The target is 30S ribosomal protein S16 from Bacteria candidate phyla.

Target sequence: MLTIRFQPVGRKHSKMYRVVVAEKTRSVSKKVKENLGWYNPHTKESKLNEDRIKFFVENNVEISESAFSLFKKQGLVK

Starting antibody Fv, with heavy (HC) and light (LC) chains each numbered sequentially: VH: QVQLVQSGGGVVQPGRSLKLSCLASGYTFTSYNMNWVKQRPGRGLEWIGRINPDSGSTHYNQDFKDRFTISRDKSKNTLYLQMNSLRPEDTAVYYCARSEPLSFDDWGQGTLVTVSS VL: DIQMTQSPSTLSASVGDRVTITCKASENIDDFLSWYQQKPGKAPKLLIYGASILETGVPSRFSGSGSGTDFTLTISSLQPDDFATYYCGQSEDDDRTFGQGTKVEVK

Modelled complex:
Amino acid sequence: MLTIRFQPVGRKHSKMYRVVVAEKTRSVSKKVKENLGWYNPHTKESKLNEDRIKFFVENNVEISESAFSLFKKQGLVK
Amino acid sequence: QVQLVQSGGGVVQPGRSLKLSCLASGYTFTSYNMNWVKQRPGRGLEWIGRINPDSGSTHYNQDFKDRFTISRDKSKNTLYLQMNSLRPEDTAVYYCARSEPLSFDDWGQGTLVTVSS
Amino acid sequence: DIQMTQSPSTLSASVGDRVTITCKASENIDDFLSWYQQKPGKAPKLLIYGASILETGVPSRFSGSGSGTDFTLTISSLQPDDFATYYCGQSEDDDRTFGQGTKVEVK
Repeated sequence: MLTIRFQPVGRKHSKMYRVVVAEKTRSVSKKVKENLGWYNPHTKESKLNEDRIKFFVENNVEISESAFSLFKKQGLVK
Repeated sequence: QVQLVQSGGGVVQPGRSLKLSCLASGYTFTSYNMNWVKQRPGRGLEWIGRINPDSGSTHYNQDFKDRFTISRDKSKNTLYLQMNSLRPEDTAVYYCARSEPLSFDDWGQGTLVTVSS
Repeated sequence: DIQMTQSPSTLSASVGDRVTITCKASENIDDFLSWYQQKPGKAPKLLIYGASILETGVPSRFSGSGSGTDFTLTISSLQPDDFATYYCGQSEDDDRTFGQGTKVEVK
């Protein structure tokens, strides 16, 4: 089962996040399936692949609370 | 299509002030941080600072924060760089640029500032 | 500040050559690296972000690789339009910094 979530990156000064699609399973396949973009919560900058996000939203992929909040702010979800 | 159109450059004497403008169009101005980047003749690129156009929050390269101020007018989709106490080493082309987390994805055409006695 | 060091500073090449430019960060920046092309009298143009992702409209002869501290821009077969100065830039730190540039010129 796939889920959309933030993957934390960067340690200098502040965290930045990749927005990723990954398997939610306990298997070793926690590998990222697709990168949907990046978000910096300190600068509020984002770069999101809107077409791919809309595709996953239309297919009812589970979305973490943090990713959903960002998508709502960007008008990609309700 | 994103456009950043710059104005306000020129030749000025040392110690004077100058205000550069950057008019943004083709995107939602308040959704992207805006930046100023300096390029001296025959030199590389030097980041001056950024502003969040929605909040007005700024962050500066330490080398510039005492003399340079970044501002914007949300109603005019315009970014500004106020440069005070200008010195000969401030002679450069100044770019405005829109940023994302990983890059400066769109740039203005550049504005030449010449500080000469 | 995170220092970005490019090499070489200048590179002479002919059309059709494979060109490789390197960029080294003074500390780990993960994949938060971008490459820019600048022609005389023009603004820089974004080529690659995230170390290896081509910006829309950039020819596929451009590629980027690397992570951590060592990064490479490759032009697989140099075209006349590719004679320019190339800059790397890091975005891991809020204080953005650039390499000093690499001029690719006609041999």

All structures and outcomes described here are computational predictions, untested by experiment.

## Candidate 1: LC position 32

We begin with F to Y at LC position 32, which greatly hurts predicted binding. LC F32 rests against target V9 and M16, whereas the variant cannot be placed reliably on the target. Tyrosine adds only a hydroxyl, which suggests that this nonpolar patch tolerates extra length or polarity poorly. The starting sequence remains the working design.

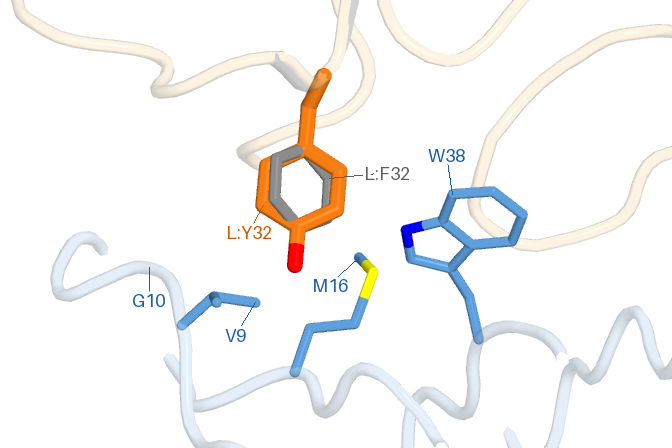
F to Y at LC position 32, overlaid on the earlier pose, with the old side chain gray, the new one orange and target V9, G10, M16 and W38 blue. In every panel, a dashed line is a polar contact in that particular model; only those that persist from model to model count as bonds in the text.

## Candidate 2: HC position 102

In the variant with L to S at HC position 102, the modelled interaction weakens. The leucine lies against target W38, and with serine no dependable binding mode emerges. A small polar side chain probably cannot replace that hydrophobic contact.

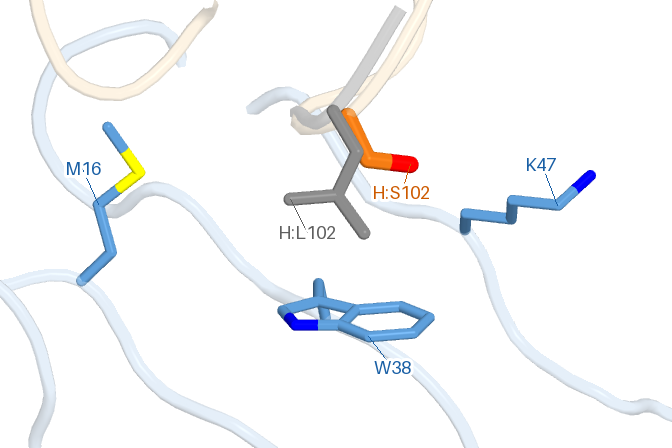
L to S at HC position 102, with target M16, W38 and K47.

## Candidate 3: LC positions 55 and 93

With E to K at LC position 55 and D to H at LC position 93, predicted affinity holds roughly steady. Neither original residue contacts the target consistently. LC K55 does not either, and LC H93 only grazes target R11, which may explain why the charge changes matter so little. Neither substitution is kept.

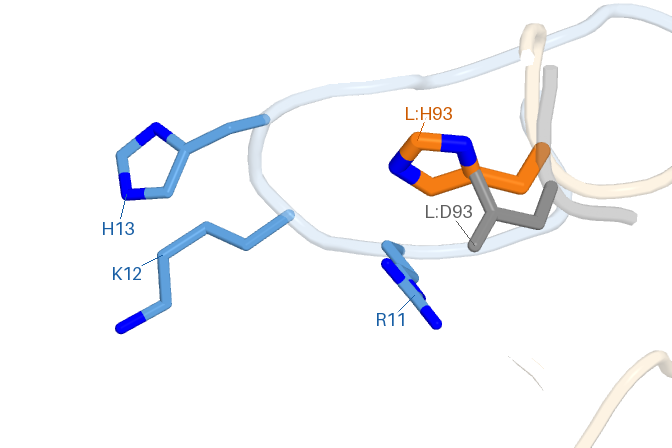
D to H at LC position 93, with target R11, K12 and H13.

## Candidate 4: HC position 102 and LC position 32

L to V at HC position 102, with F to D at LC position 32, gives a large predicted impairment. The original side chains cover target W38, V9 and M16, and the variant has no clear placement. Valine shortens one hydrophobic contact while aspartate brings charge to another, so either could be responsible.

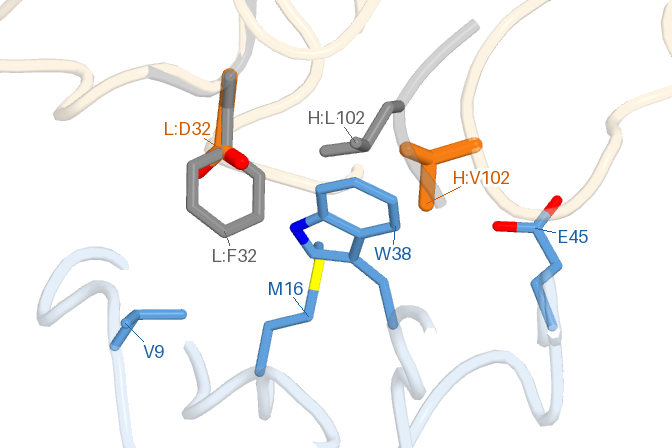
F to D at LC position 32 and L to V at HC position 102, overlaid on the earlier pose, with target V9, M16, W38 and E45.

## Candidate 5: HC positions 52 and 99

For N to L at HC position 52 and S to K at HC position 99, predicted binding moves downward. HC N52 only brushes target T43 and K44, while HC S99 hydrogen bonds to target E45. The new contacts are uncertain. Although lysine complements the glutamate in charge, it may be too long for this site.

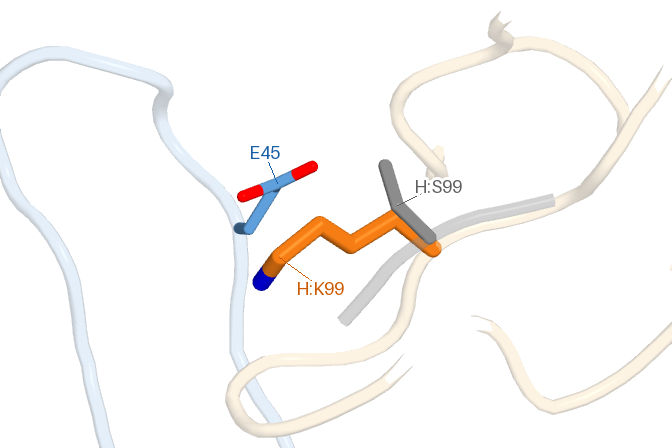
S to K at HC position 99, overlaid on the earlier pose, with target E45.

## Candidate 6: HC position 100 and LC position 92

Consider E to K at HC position 100 with E to Y at LC position 92. The pair badly hurts predicted binding and leaves the complex ill defined. In the working design, HC E100 forms a salt bridge with target K47, and LC E92 hydrogen bonds to the backbone of target R11. The charge reversal plausibly turns attraction into repulsion, though the bulky tyrosine may also contribute.

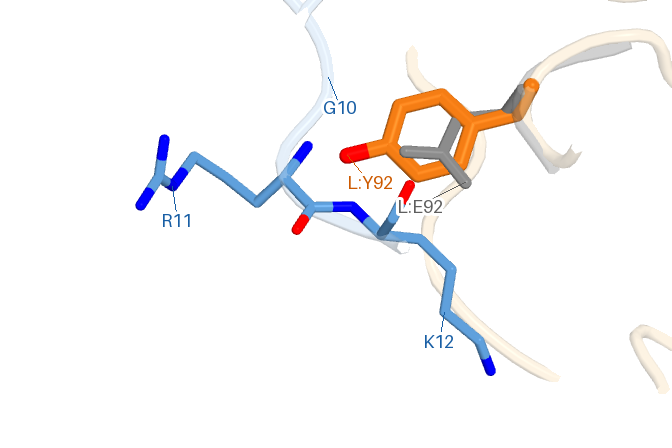
E to Y at LC position 92, overlaid on the earlier pose, with target G10, R11 and K12.

## Candidate 7: HC position 99 and LC position 92

In the variant with S to N at HC position 99 and E to W at LC position 92, the computed interaction is much weaker. The original residues hydrogen bond to target E45 and the target R11 backbone, respectively, and no trustworthy arrangement is found for their replacements. Both are larger, so crowding at either site is possible.

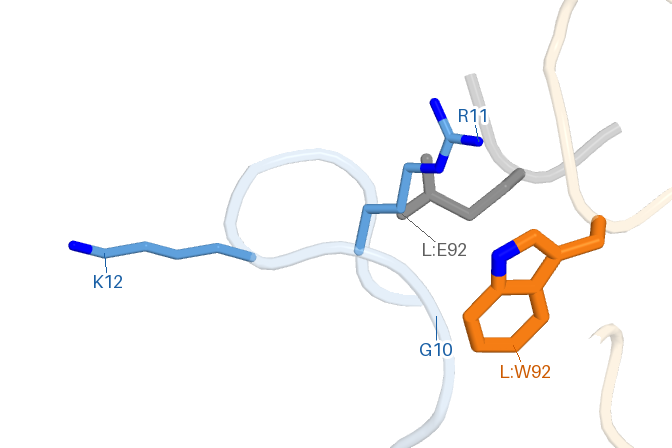
E to W at LC position 92, with target G10, R11 and K12.

## Candidate 8: HC position 33 and LC position 31

With N to D at HC position 33 and D to N at LC position 31, expected affinity falls. HC N33 hydrogen bonds to the backbone of target T43 and lies against target E45, while LC D31 forms a salt bridge with target R18. The variant's geometry is unresolved, but both changes look electrostatically costly: one sets an acid beside an acid, and the other neutralizes half of an ion pair.

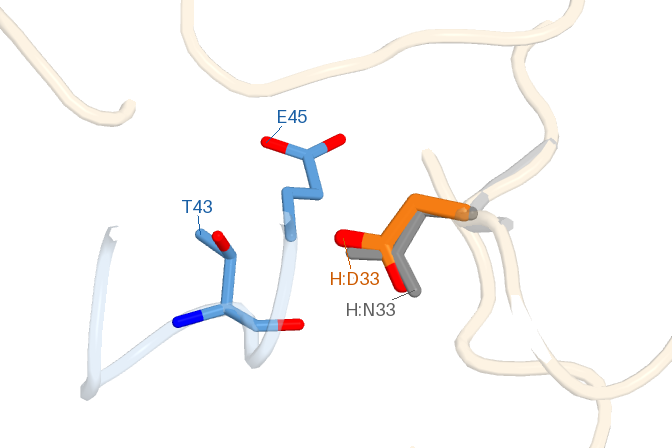
N to D at HC position 33, overlaid on the earlier pose, with target T43 and E45.

## Candidate 9: LC positions 49 and 53

Y to W at LC position 49, with I to G at LC position 53, brings a severe predicted impairment. The framework residue LC Y49 contacts target K47, and LC I53 contacts target W38. The variant finds no convincing fit, perhaps because tryptophan crowds one contact or glycine removes the other.

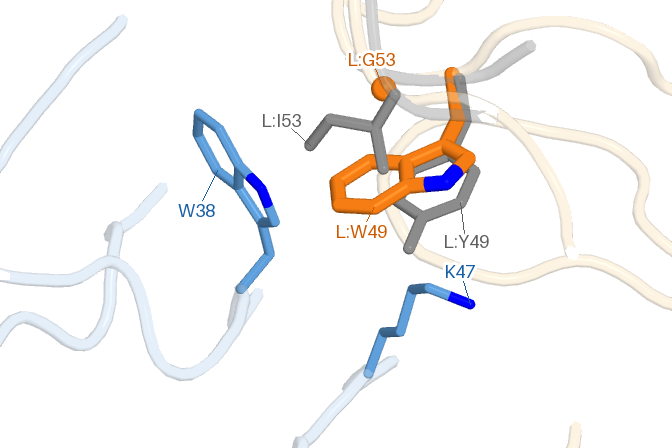
Y to W at LC position 49 and I to G at LC position 53, with target W38 and K47.

## Candidate 10: HC positions 100 and 102

For E to D at HC position 100 and L to I at HC position 102, predicted binding moves sharply upward. Both CDR-H3 residues keep their roles: HC D100 retains the salt bridge with target K47, and HC I102 still meets target W38. Nearby, LC F32 gains contact with target W38, while HC P101 loses contact with target M16.

The shorter acid and differently branched hydrophobe may seat the loop better while preserving its chemistry, although their effects cannot be separated. This candidate becomes the working design.

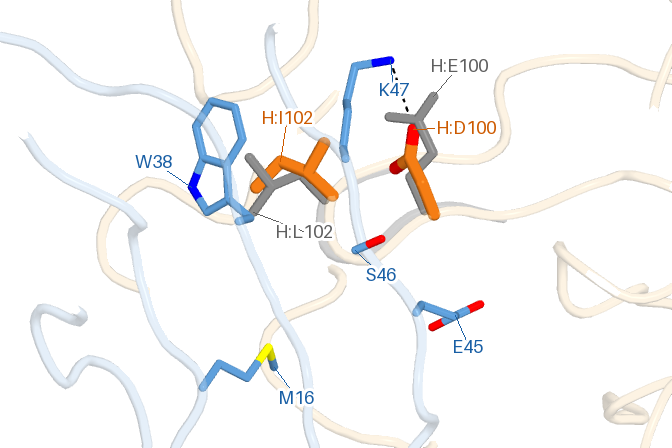
E to D at HC position 100 and L to I at HC position 102, with target M16, W38, E45, S46 and K47.

## Candidate 11: LC positions 50 and 91

We turn to G to A at LC position 50 with S to Y at LC position 91, which greatly hurts modelled binding. LC G50 and LC S91 only skim target W38 and M16, respectively, and the variant cannot be positioned with confidence. Such light contacts do not explain the loss, though these sites may lack room for larger residues.

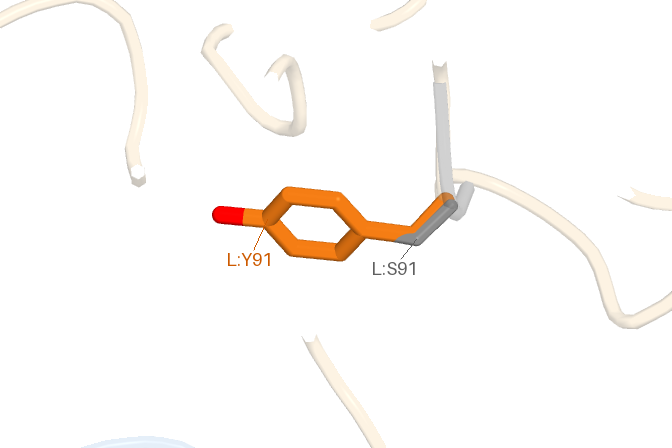
S to Y at LC position 91, overlaid on the earlier pose, with no target residue close enough to draw.

## Candidate 12: LC position 32

In the variant with F to I at LC position 32, the predicted interaction strengthens. The phenylalanine touches target V9, M16 and W38, whereas isoleucine touches only M16, with which HC P101 also regains contact. Given the tyrosine result, a compact nonpolar side chain appears to suit this site, perhaps by letting neighbouring residues settle closer. The substitution joins the working design.

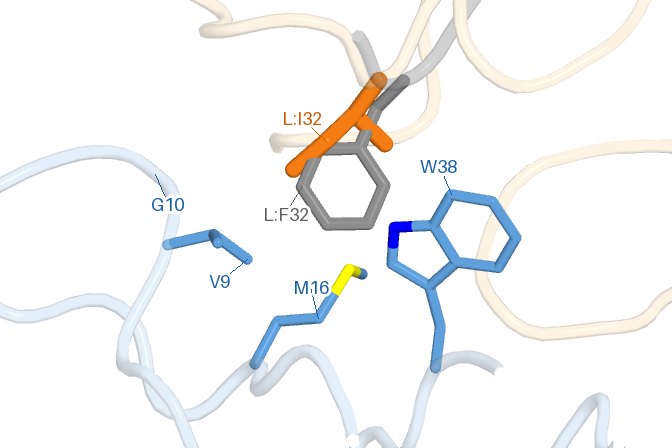
F to I at LC position 32, with target V9, G10, M16 and W38.

## Candidate 13: HC position 102 and LC position 53

With I to H at HC position 102 and I to L at LC position 53, computed affinity falls steeply. Both positions still contact target W38, and the histidine even adds a hydrogen bond to it. However, the working design's contact between HC I102 and target K47 disappears, as does its salt bridge between LC E92 and target R11. The new bond apparently does not offset these losses.

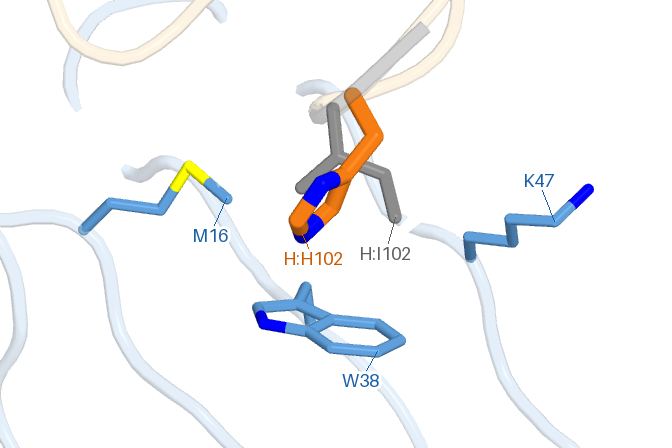
I to H at HC position 102, with target M16, W38 and K47.

## Candidate 14: HC position 99

S to T at HC position 99 is predicted to impair binding. Both residues hydrogen bond to target E45, so the contacts do not account for the difference. Threonine's extra methyl group may fit poorly, consistent with the earlier candidates carrying larger residues here.

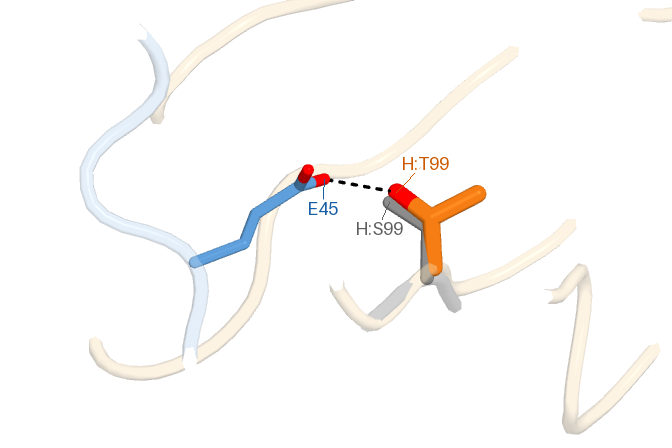
S to T at HC position 99, with target E45.

## Candidate 15: HC position 99 and LC position 49

For S to Y at HC position 99 and Y to E at LC position 49, predicted binding moves sharply downward, and the antibody adopts a different pose. HC position 99 leaves target E45 to lie against target E65 and hydrogen bond to target S66. LC position 49 trades target W38 and K47 for a salt bridge with target K44. These new contacts probably reflect disruption of the original fit.

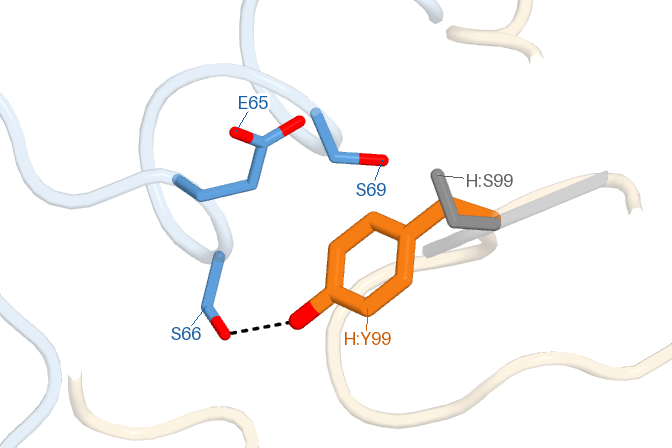
S to Y at HC position 99, with the old binder overlaid on the new pose beside target E65, S66 and S69.

## Candidate 16: LC positions 31 and 92

Consider D to E at LC position 31 with E to A at LC position 92. Together they help predicted binding. LC E31 keeps the salt bridge with target R18 and also reaches target W38, adding packing and a hydrogen bond. LC A92 gives up the glutamate's contacts with target G10 and R11, including a salt bridge and a backbone hydrogen bond, and only brushes the target. LC D30 gains contact with target V9, while HC P101 loses target M16.

The longer acid may outweigh these losses, or alanine may relieve crowding, but neither is tested alone. Both are carried forward.

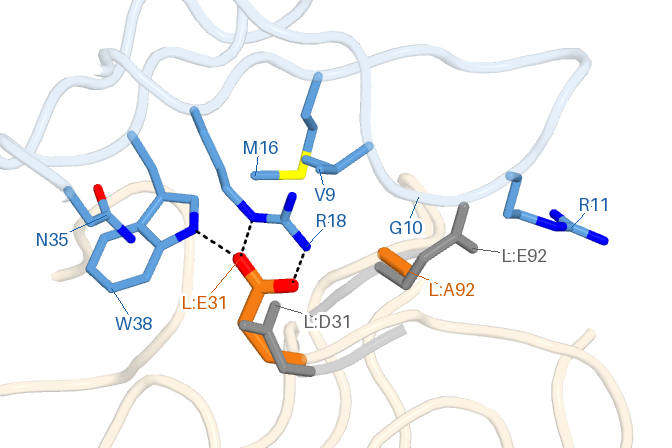
D to E at LC position 31 and E to A at LC position 92, with target V9, G10, R11, M16, R18, N35 and W38.

## The resulting design and what the target favors

Candidate 16 is the best design overall, with much better predicted binding than the start. It carries HC D100 and I102 together with LC E31, I32 and A92, and its interface is modelled with confidence.

Final sequence: VH: QVQLVQSGGGVVQPGRSLKLSCLASGYTFTSYNMNWVKQRPGRGLEWIGRINPDSGSTHYNQDFKDRFTISRDKSKNTLYLQMNSLRPEDTAVYYCARSDPISFDDWGQGTLVTVSS VL: DIQMTQSPSTLSASVGDRVTITCKASENIDEILSWYQQKPGKAPKLLIYGASILETGVPSRFSGSGSGTDFTLTISSLQPDDFATYYCGQSADDDRTFGQGTKVEVK

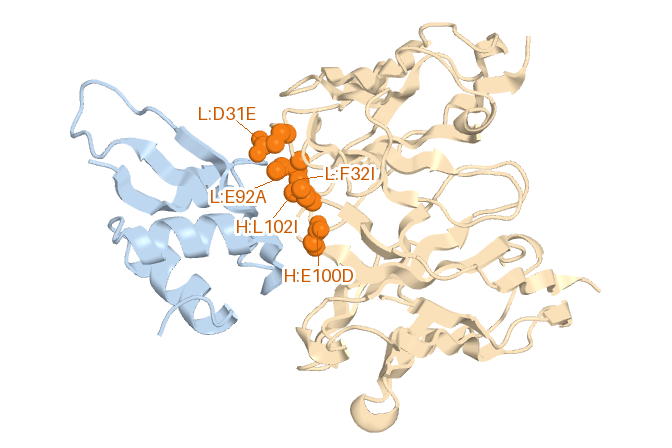
The final complex, with the target pale blue, the binder pale orange and side chains that differ from the start as orange spheres.

The predictions favor a compact hydrophobic centre. HC P101, HC I102 and LC Y49 cover target W38 and K47, while LC I32 meets target M16. Aliphatic side chains suit HC position 102 and LC position 32, and every candidate with a polar residue at either fares worse.

Around this centre, they favor complementary charges: HC D100 with target K47, LC E31 with target R18, and LC R96 with target E45. In the final complex, LC E27 and D93 both pair with target R11, so LC position 92 need not be acidic. Small neutral polar residues complete the interface, with HC N33 hydrogen bonding to target T43 and E45, and HC S99 to target E45.

The predictions argue against anything larger than serine at HC position 99. Less directly, because the evidence comes from paired substitutions, they disfavor facing like charges and added bulk at LC positions 50, 91 and 92. Overall, they favor adjusting the length and shape of side chains that already have suitable chemistry.